Designing a minibinder for an ester cyclase

The target is an ester cyclase from Nocardiaceae.

Target sequence: MLSQSLWPIESCGSTGGCGNRIADHDRCCGSRVGNLETPPPEGDSALDLFRSAYADPVIINDTPFTCAQLVDRARATHKAFADLEMEVVDRIDAGDKAAVAFRQSGKHVAALPMPGAVEPSGHVVSGIGMDIFTIVDDRIARIWVVSELLSQLVRG

Starting binder: GLIDIIVEGTPEEAFRVLEEEVAKVVKDKDLQERLKNYKRDFIFLQVGATLKFKLEDKNGRIYRFKIKRLAENKFRIEVA

Here is the predicted structure of the unmutated complex.
């Protein structure tokens, strides 16, 4: 499931606010695994993979996200869990839309880099979720998503 | 299980091997076509992660798929 690599980023929101900025560059310098912080010129990057499957930007729960942001979110999610597992439990395909019900689980080993993230428990967490995808020109252009697993990882 | 193999190859090559192995043991062509709906999930599966799904044939038999990406170009594929 593409959402296994990309957690819904519905989070948090952000309203309110206003433009404060938090462009926190220091968080991205922590990892060199995969070392995909810059796009390779020849296109074997994670960014090129995401652009082959997603619109740039893609709309997730009414918020636009660039493919570069999706790469960062996928890396953060992969780092937060050991033994990540996704099971598609039901799926309906109808033209340019697909609906997917899924279970996800993983051992929670690092906090997600977002406001309100809870400390890692070191235990397996699991939950169900659902996606509705809209596909345009063979790319996912819109996602509606809810995920119980991600909701457990952020305070309120 | 019906299939339990390790495939070394790119994600695209490994998915093609999965399709070929399924076609040998499951003759339901609609099931074979629905398997393609999981190609994107297969290709995006991160190293160390597991993808599971099921497909049902015209007679109501359920085939359970479990794919683990062991390394960048190495997959374990199980169908039961």
């Amino acid at each position: 499931m593409l959402s296994q690599s990309l957690w819904p980023i519905e989070s948090c929101g952000s309203t309110g606010g206003c433009g404060n900025r938090i462009a926190d560059h220091d968080r991205c310098c922590g990892s060199r695994v995969g070392n995909l912080e810059t796009p390779p010129p020849e296109g074997d990057s994670a960014l090129d993979l995401f652009r082959s499957a997603y619109a740039d930007p893609v709309i997730i729960n009414d918020t636009p996200f660039t493919c570069a942001q999706l790469v960062d979110r996928a890396r953060a999610t992969h780092k937060a869990f050991a033994d990540l597992e996704m099971e598609v439990v039901d799926r309906i395909d109808a033209g340019d839309k697909a609906a997917v019900a899924f279970r996800q689980s993983g051992k929670h080993v690092a906090a997600l880099p977002m406001p309100g993230a809870v400390e890692p428990s070191g235990h397996v967490v699991s939950g169900i979720g659902m996606d509705i995808f809209t596909i345009v020109d063979d790319r996912i252009a819109r996602i509606w998503v809810v995920s119980e697993l991600l909701s457990q990882l952020v305070r309120g | 299980g019906l299939i339990d193999i390790i495939v070394e190859g790119t994600p695209e090559e490994a998915f093609r091997v999965l399709e070929e192995e399924v076609a040998k043991v499951v003759k339901d062509k609609d099931l074979q076509e629905r398997l393609k709906n999981y190609k994107r999930d297969f290709i995006f599966l991160q190293v160390g992660a597991t993808l599971k799904f099921k497909l049902e044939d015209k007679n109501g038999r359920i085939y359970r798929f479990k794919i683990k990406r062991l390394a960048e170009n190495k997959f374990r594929i199980e169908v039961a």

All structures, and all effects reported for them, come from computer prediction rather than measurement.

Round 1. The binder's loop residue Gln46 rests against target His78. What does Q46L do?

Result: It is expected to enhance affinity, and this design becomes the reference. The binder repositions, with Leu46 touching target Thr77 as well as His78. A nonpolar side chain probably settles against this helix more easily than an amide that must shed water.

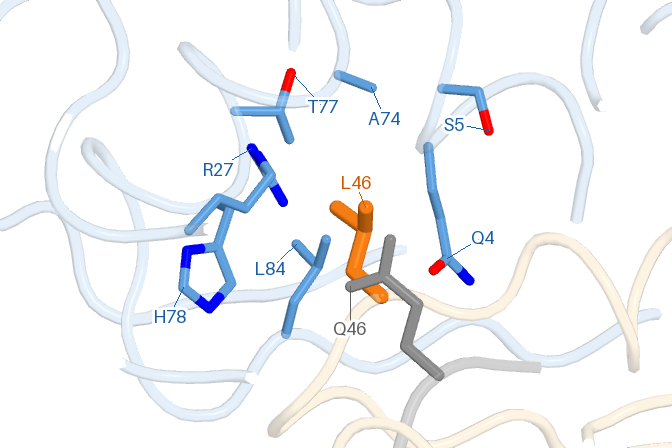
Q46L near target Thr77 and His78, with the old side chain gray, the new one orange and target residues blue. In every panel, a dashed line is a polar contact in that particular model; the text counts only contacts that most of the models share.

Round 2. Binder Glu12, in helix 1, grazes target Leu49, while Phe44, in helix 2, contacts target Leu2, Leu49, Phe50, Ala53 and Tyr54. How do E12Y and F44L fare together?

Result: The pair ranks better and is carried forward. In an adjusted pose, Tyr12 lies on target Leu49 and hydrogen-bonds to Ser52, and Leu44 keeps Leu49, Phe50 and Tyr54. Tyrosine's ring and hydroxyl seem suited to a partly polar patch, though either mutation could explain the gain.

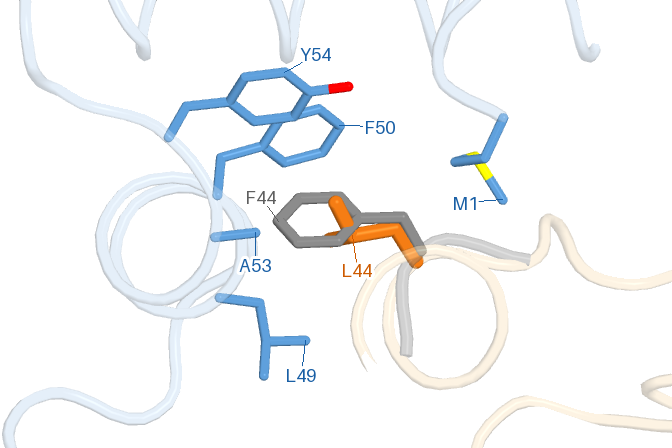
F44L near target Leu49, Phe50 and Tyr54, with the old binder overlaid on the new pose.

Round 3. Binder Arg40 touches target Ala53 and Ile140, and forms a salt bridge and hydrogen bond with Asp138. Asp41 hardly reaches target Met1 and Leu2, and Phe75 has no lasting contact. What follows from R40F, D41E and F75Y?

Result: They are expected to help, and all three enter the reference. The pose moves, Phe40 meets target Ala53, Ile135 and Ile140, and the longer Glu41 pairs with Arg91. Tyr75 stays out of contact. Hydrophobic burial and the new salt bridge plausibly outweigh the lost arginine bonds.

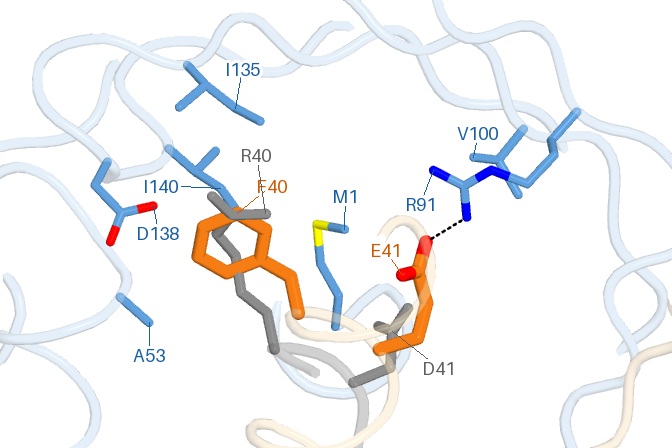
R40F and D41E with target Ala53, Arg91, Ile135, Asp138 and Ile140.

Round 4. Binder Lys39 and Glu41 form salt bridges with target Asp138 and Arg91, respectively. What happens with K39A and E41K?

Result: The variant ranks far worse, so the reference stands. No reliable binding arrangement emerges. Both charge pairs are removed, and Lys41 would probably repel target Arg91.

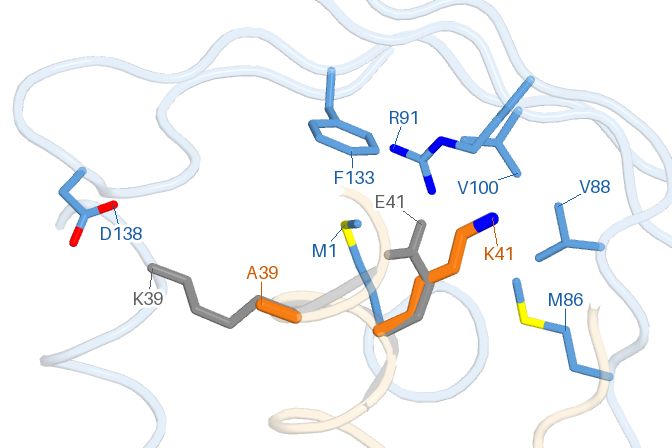
K39A and E41K overlaid on the earlier pose, with target Arg91 and Asp138.

Round 5. Binder Val47, in a loop, leans on target His78 and hydrogen-bonds to it through the backbone. What is the effect of V47L?

Result: It is expected to reduce affinity and is dropped. Leu47 keeps the hydrogen bond but rests on target Ala74, while binder Tyr12 loses Ser52 and Leu44 loses Phe50. The longer side chain may push the binder out of its fit.

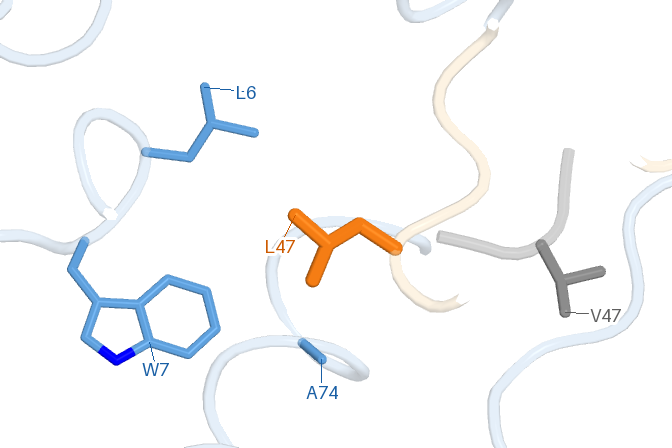
V47L near target Leu6, Trp7 and Ala74, with the old binder overlaid on the new pose.

Round 6. Binder Tyr12 engages target Leu49 and Ser52, and Leu51, in strand 2, brushes target Met86 and Val88. How do Y12E and L51K compare with the reference?

Result: They rank much worse and are discarded. The binder shifts, Glu12 scarcely reaches tyrosine's former partners, and Lys51 lies on target Met86. Losing the ring could be costly, as could placing a charge beside nonpolar residues.

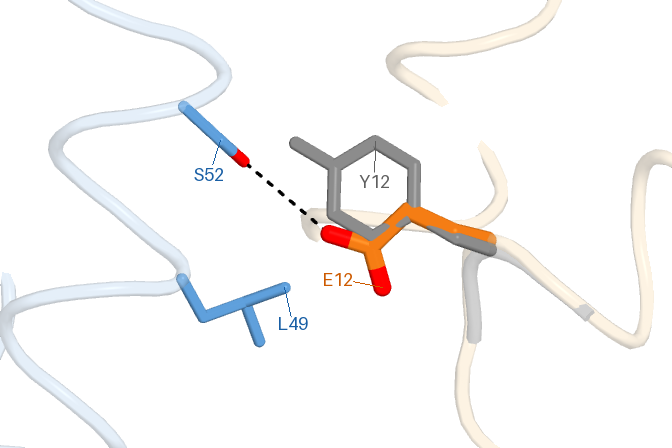
Y12E near target Leu49 and Ser52, with the old binder overlaid on the new pose.

Round 7. In binder helix 2, Asn37 hydrogen-bonds to target Arg91 and Asp93, Tyr38 contacts Val88 and Arg91, and Leu44 touches Met1, Phe50, Ala53 and Tyr54. What do N37K, Y38W and L44H do?

Result: They are expected to hurt badly, and none is kept. The prediction finds no convincing placement. Lysine near target Arg91, a bulkier ring at 38 and polar histidine in a hydrophobic site are all possible causes.

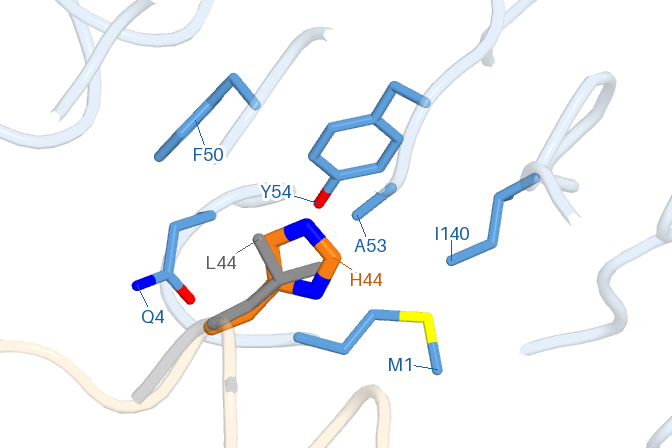
L44H overlaid on the earlier pose, near target Met1, Phe50, Ala53 and Tyr54.

Round 8. Binder Leu44 sits against target Met1, Phe50, Ala53 and Tyr54, while Leu51 skims Met86 and Val88. What about L44F with L51F?

Result: This pair ranks far below the reference, which stays. Both rings find hydrophobic partners, but the binder moves, losing Pro11's contact with target Leu49 and Tyr12's packing on Ser52. The added bulk may disturb the overall fit.

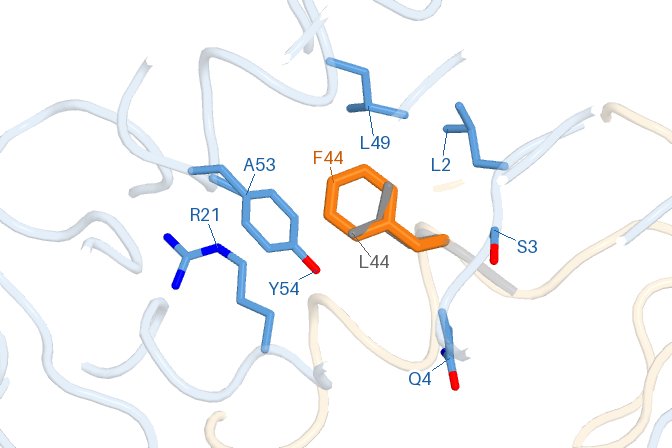
L44F near target Leu2, Leu49, Ala53 and Tyr54, with the old binder overlaid on the new pose.

Round 9. Binder Tyr12 covers target Leu49 and Ser52, Leu51 lightly touches Met86 and Val88, and loop residue Glu72 grazes Ser45. How do Y12N, L51Y and E72Y fare?

Result: They are expected to reduce affinity sharply and are set aside. Asn12 and Tyr72 hydrogen-bond to target Asp44, Tyr72 reaches Pro40 and Pro41, and Tyr51 lies on Met86 and Val88. These gains may not offset the loss of Tyr12 and of the salt bridge from binder Lys39.

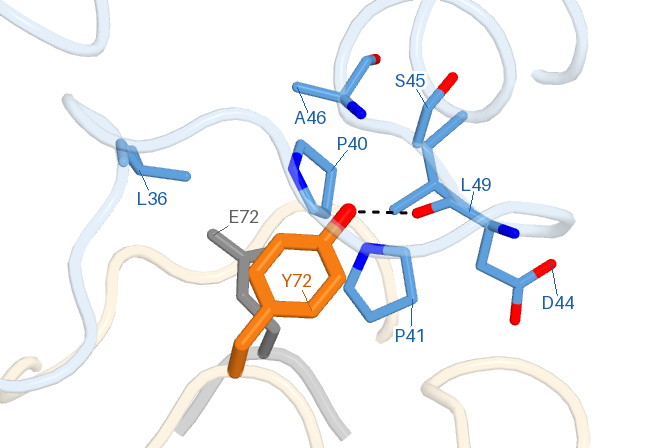
E72Y near target Pro40, Pro41, Asp44 and Ser45.

Round 10. Binder Phe40 contacts target Ala53, Ile135 and Ile140, and Arg69, in strand 3, just reaches Leu49. What comes of F40W and R69V?

Result: The ranking is about the same, and the reference is retained. Trp40 adds target Phe133 and Asp138, while Val69 makes no lasting contact. The site seems to accept a larger ring without clear benefit.

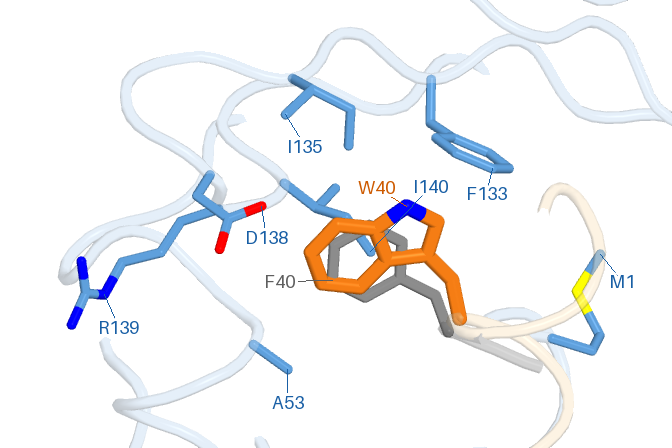
F40W among target Ala53, Phe133, Ile135, Asp138 and Ile140.

Round 11. Binder Pro11 rests on target Leu49, Tyr38 on Val88 and Arg91, and Val47 on His78. What do P11A, Y38N and V47E do?

Result: They rank much worse and are not adopted. Ala11 keeps target Leu49 and gains a backbone hydrogen bond to Asp44, but Asn38 and Glu47 hardly reach their partners. Lost packing at those two positions is a likely cost.

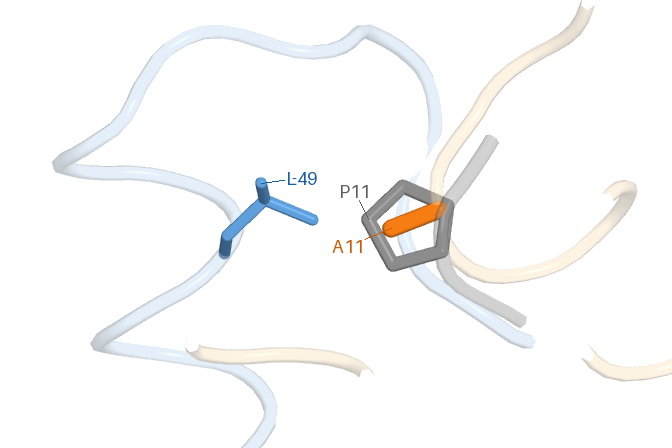
P11A beside target Leu49.

Round 12. Binder Pro11 touches target Leu49, and loop residue Leu45 brushes Met1. What happens with P11L and L45Q?

Result: The pair is expected to hurt considerably, leaving the reference unchanged. Leu11 keeps target Leu49 and Gln45 makes no stable contact. The pose shifts and binder Leu44 loses target Phe50 and Ala53, so the damage may be indirect.

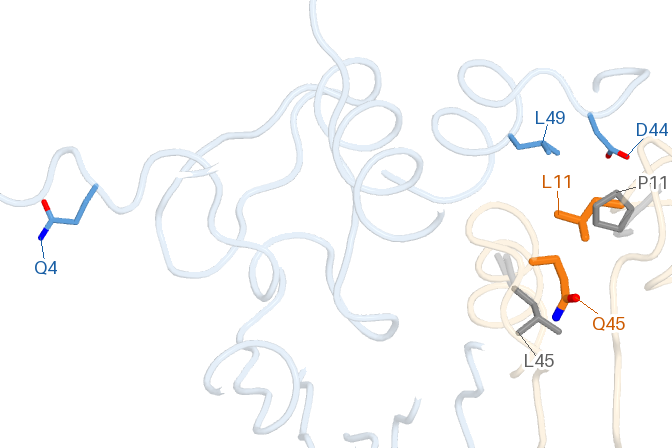
P11L and L45Q with target Gln4, Asp44 and Leu49.

Round 13. Binder Phe40 meets target Ala53, Ile135 and Ile140, Leu46 contacts Ala74 and Thr77, and Leu51 grazes Met86 and Val88. How do F40M, L46H and L51W perform?

Result: They rank far worse and are dropped. Met40 trades target Ala53 for Asp138 and Arg139, His46 adds Ser3 and Leu84, and Trp51 lies on Met86 and Val88. The contacts offer no clear explanation, although binder Lys39 loses its salt bridge and Tyr38 leaves target Val88.

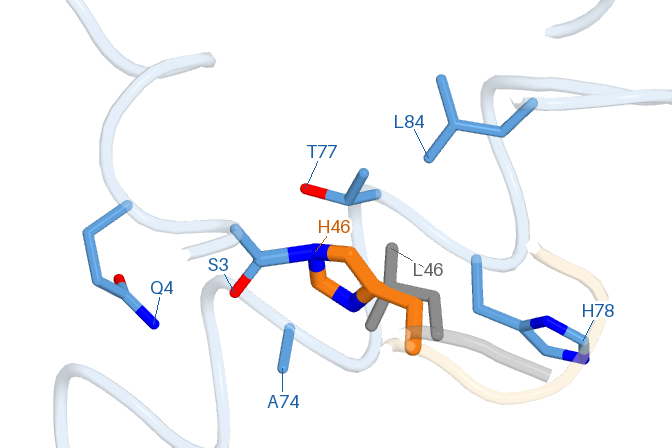
L46H near target Ser3, Ala74, Thr77 and Leu84.

Round 14. Binder Gly48, in strand 2, makes only glancing contact with target Leu84. What does G48N do?

Result: Predicted affinity is essentially unchanged, and glycine stays. Asn48 merely skims target His78 and Leu84, while binder Val47 stops packing against His78. The amide apparently adds little.

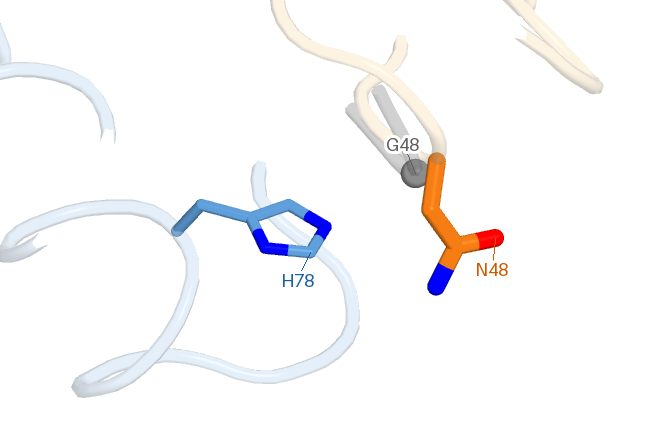
G48N beside target His78.

Round 15. Binder Leu44 occupies the target patch around Phe50 and Tyr54, Leu45 brushes Met1, and Val47 rests on His78. What follows from L44F, L45I and V47A?

Result: A large reduction in affinity is expected, so the reference holds. In a changed pose, Phe44 moves to target Trp7 and Met86, Ile45 has no lasting contact, and Ala47 keeps only its backbone hydrogen bond. Binder Leu46 also leaves target Ala74 and Thr77, suggesting that this segment depends on closely matched side-chain sizes.

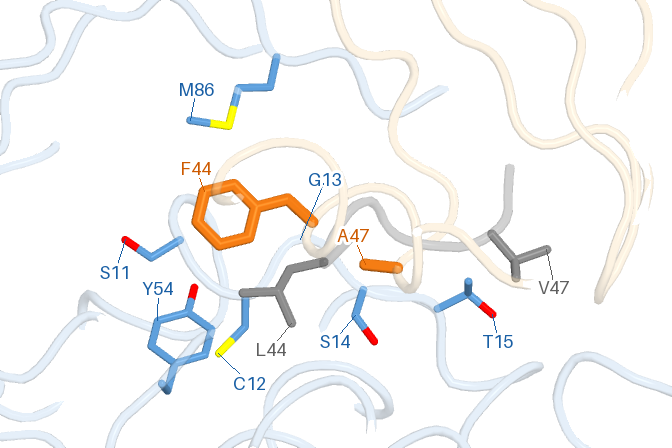
L44F and V47A near target Tyr54 and Met86, with the old binder overlaid on the new pose.

Round 16. Binder Ile43, in helix 2, contacts target Leu49, and Ala49, in strand 2, contacts target Leu84. What do I43D and A49K do?

Result: They rank far worse and are discarded. No dependable complex is predicted, probably because both would put charges against leucines.

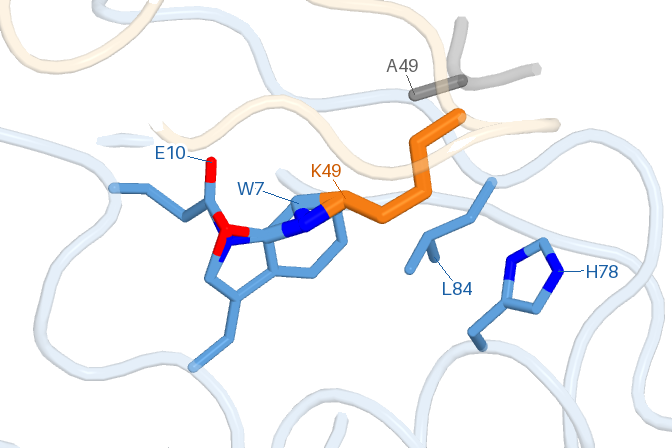
A49K near target Trp7, Glu10, His78 and Leu84.

The best design is the round 3 reference, carrying E12Y, R40F, D41E, F44L, Q46L and F75Y. It ranks far better than the start, and its interface is predicted with confidence.

Final binder: GLIDIIVEGTPYEAFRVLEEEVAKVVKDKDLQERLKNYKFEFILLLVGATLKFKLEDKNGRIYRFKIKRLAENKYRIEVA

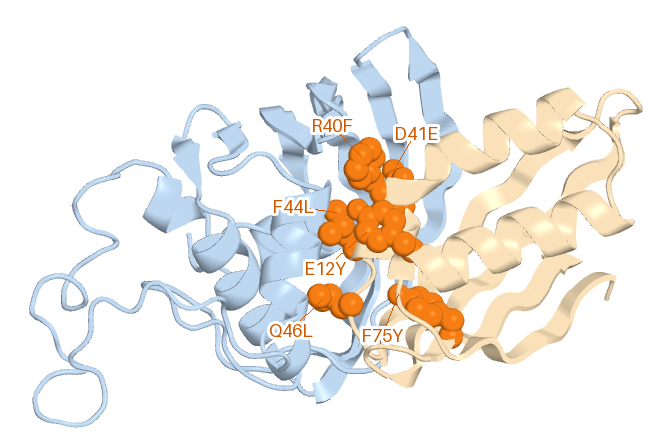
The final complex, with the target pale blue, the binder pale orange and side chains that differ from the start as orange spheres.

The predictions favor a hydrophobic center on the binder: an aromatic ring at 40 against target Ala53, Ile135 and Ile140, leucine at 44 against Phe50 and Tyr54, and Pro11, Tyr12 and Ile43 around Leu49. The binder's loop does best with Leu46 on target Ala74 and Thr77, and compact Val47 on His78.

Polar contacts flank this center. Binder Lys39 pairs with target Asp138, Glu41 with Arg91, and Asn37 with Asp93, while Tyr38 covers Val88 and Arg91. Binder Thr50 and Lys52 form backbone hydrogen bonds along target Leu84, Met86 and Val88, and Lys52 also pairs with Glu85.

The predictions disfavor lysine near target Arg91, charges against nonpolar patches, leucine at binder position 47, and replacing Tyr12 or Leu51. Apart from V47L, these warnings come from combined mutations, so individual blame is uncertain. Extra contacts alone are a poor guide, especially when they displace existing ones.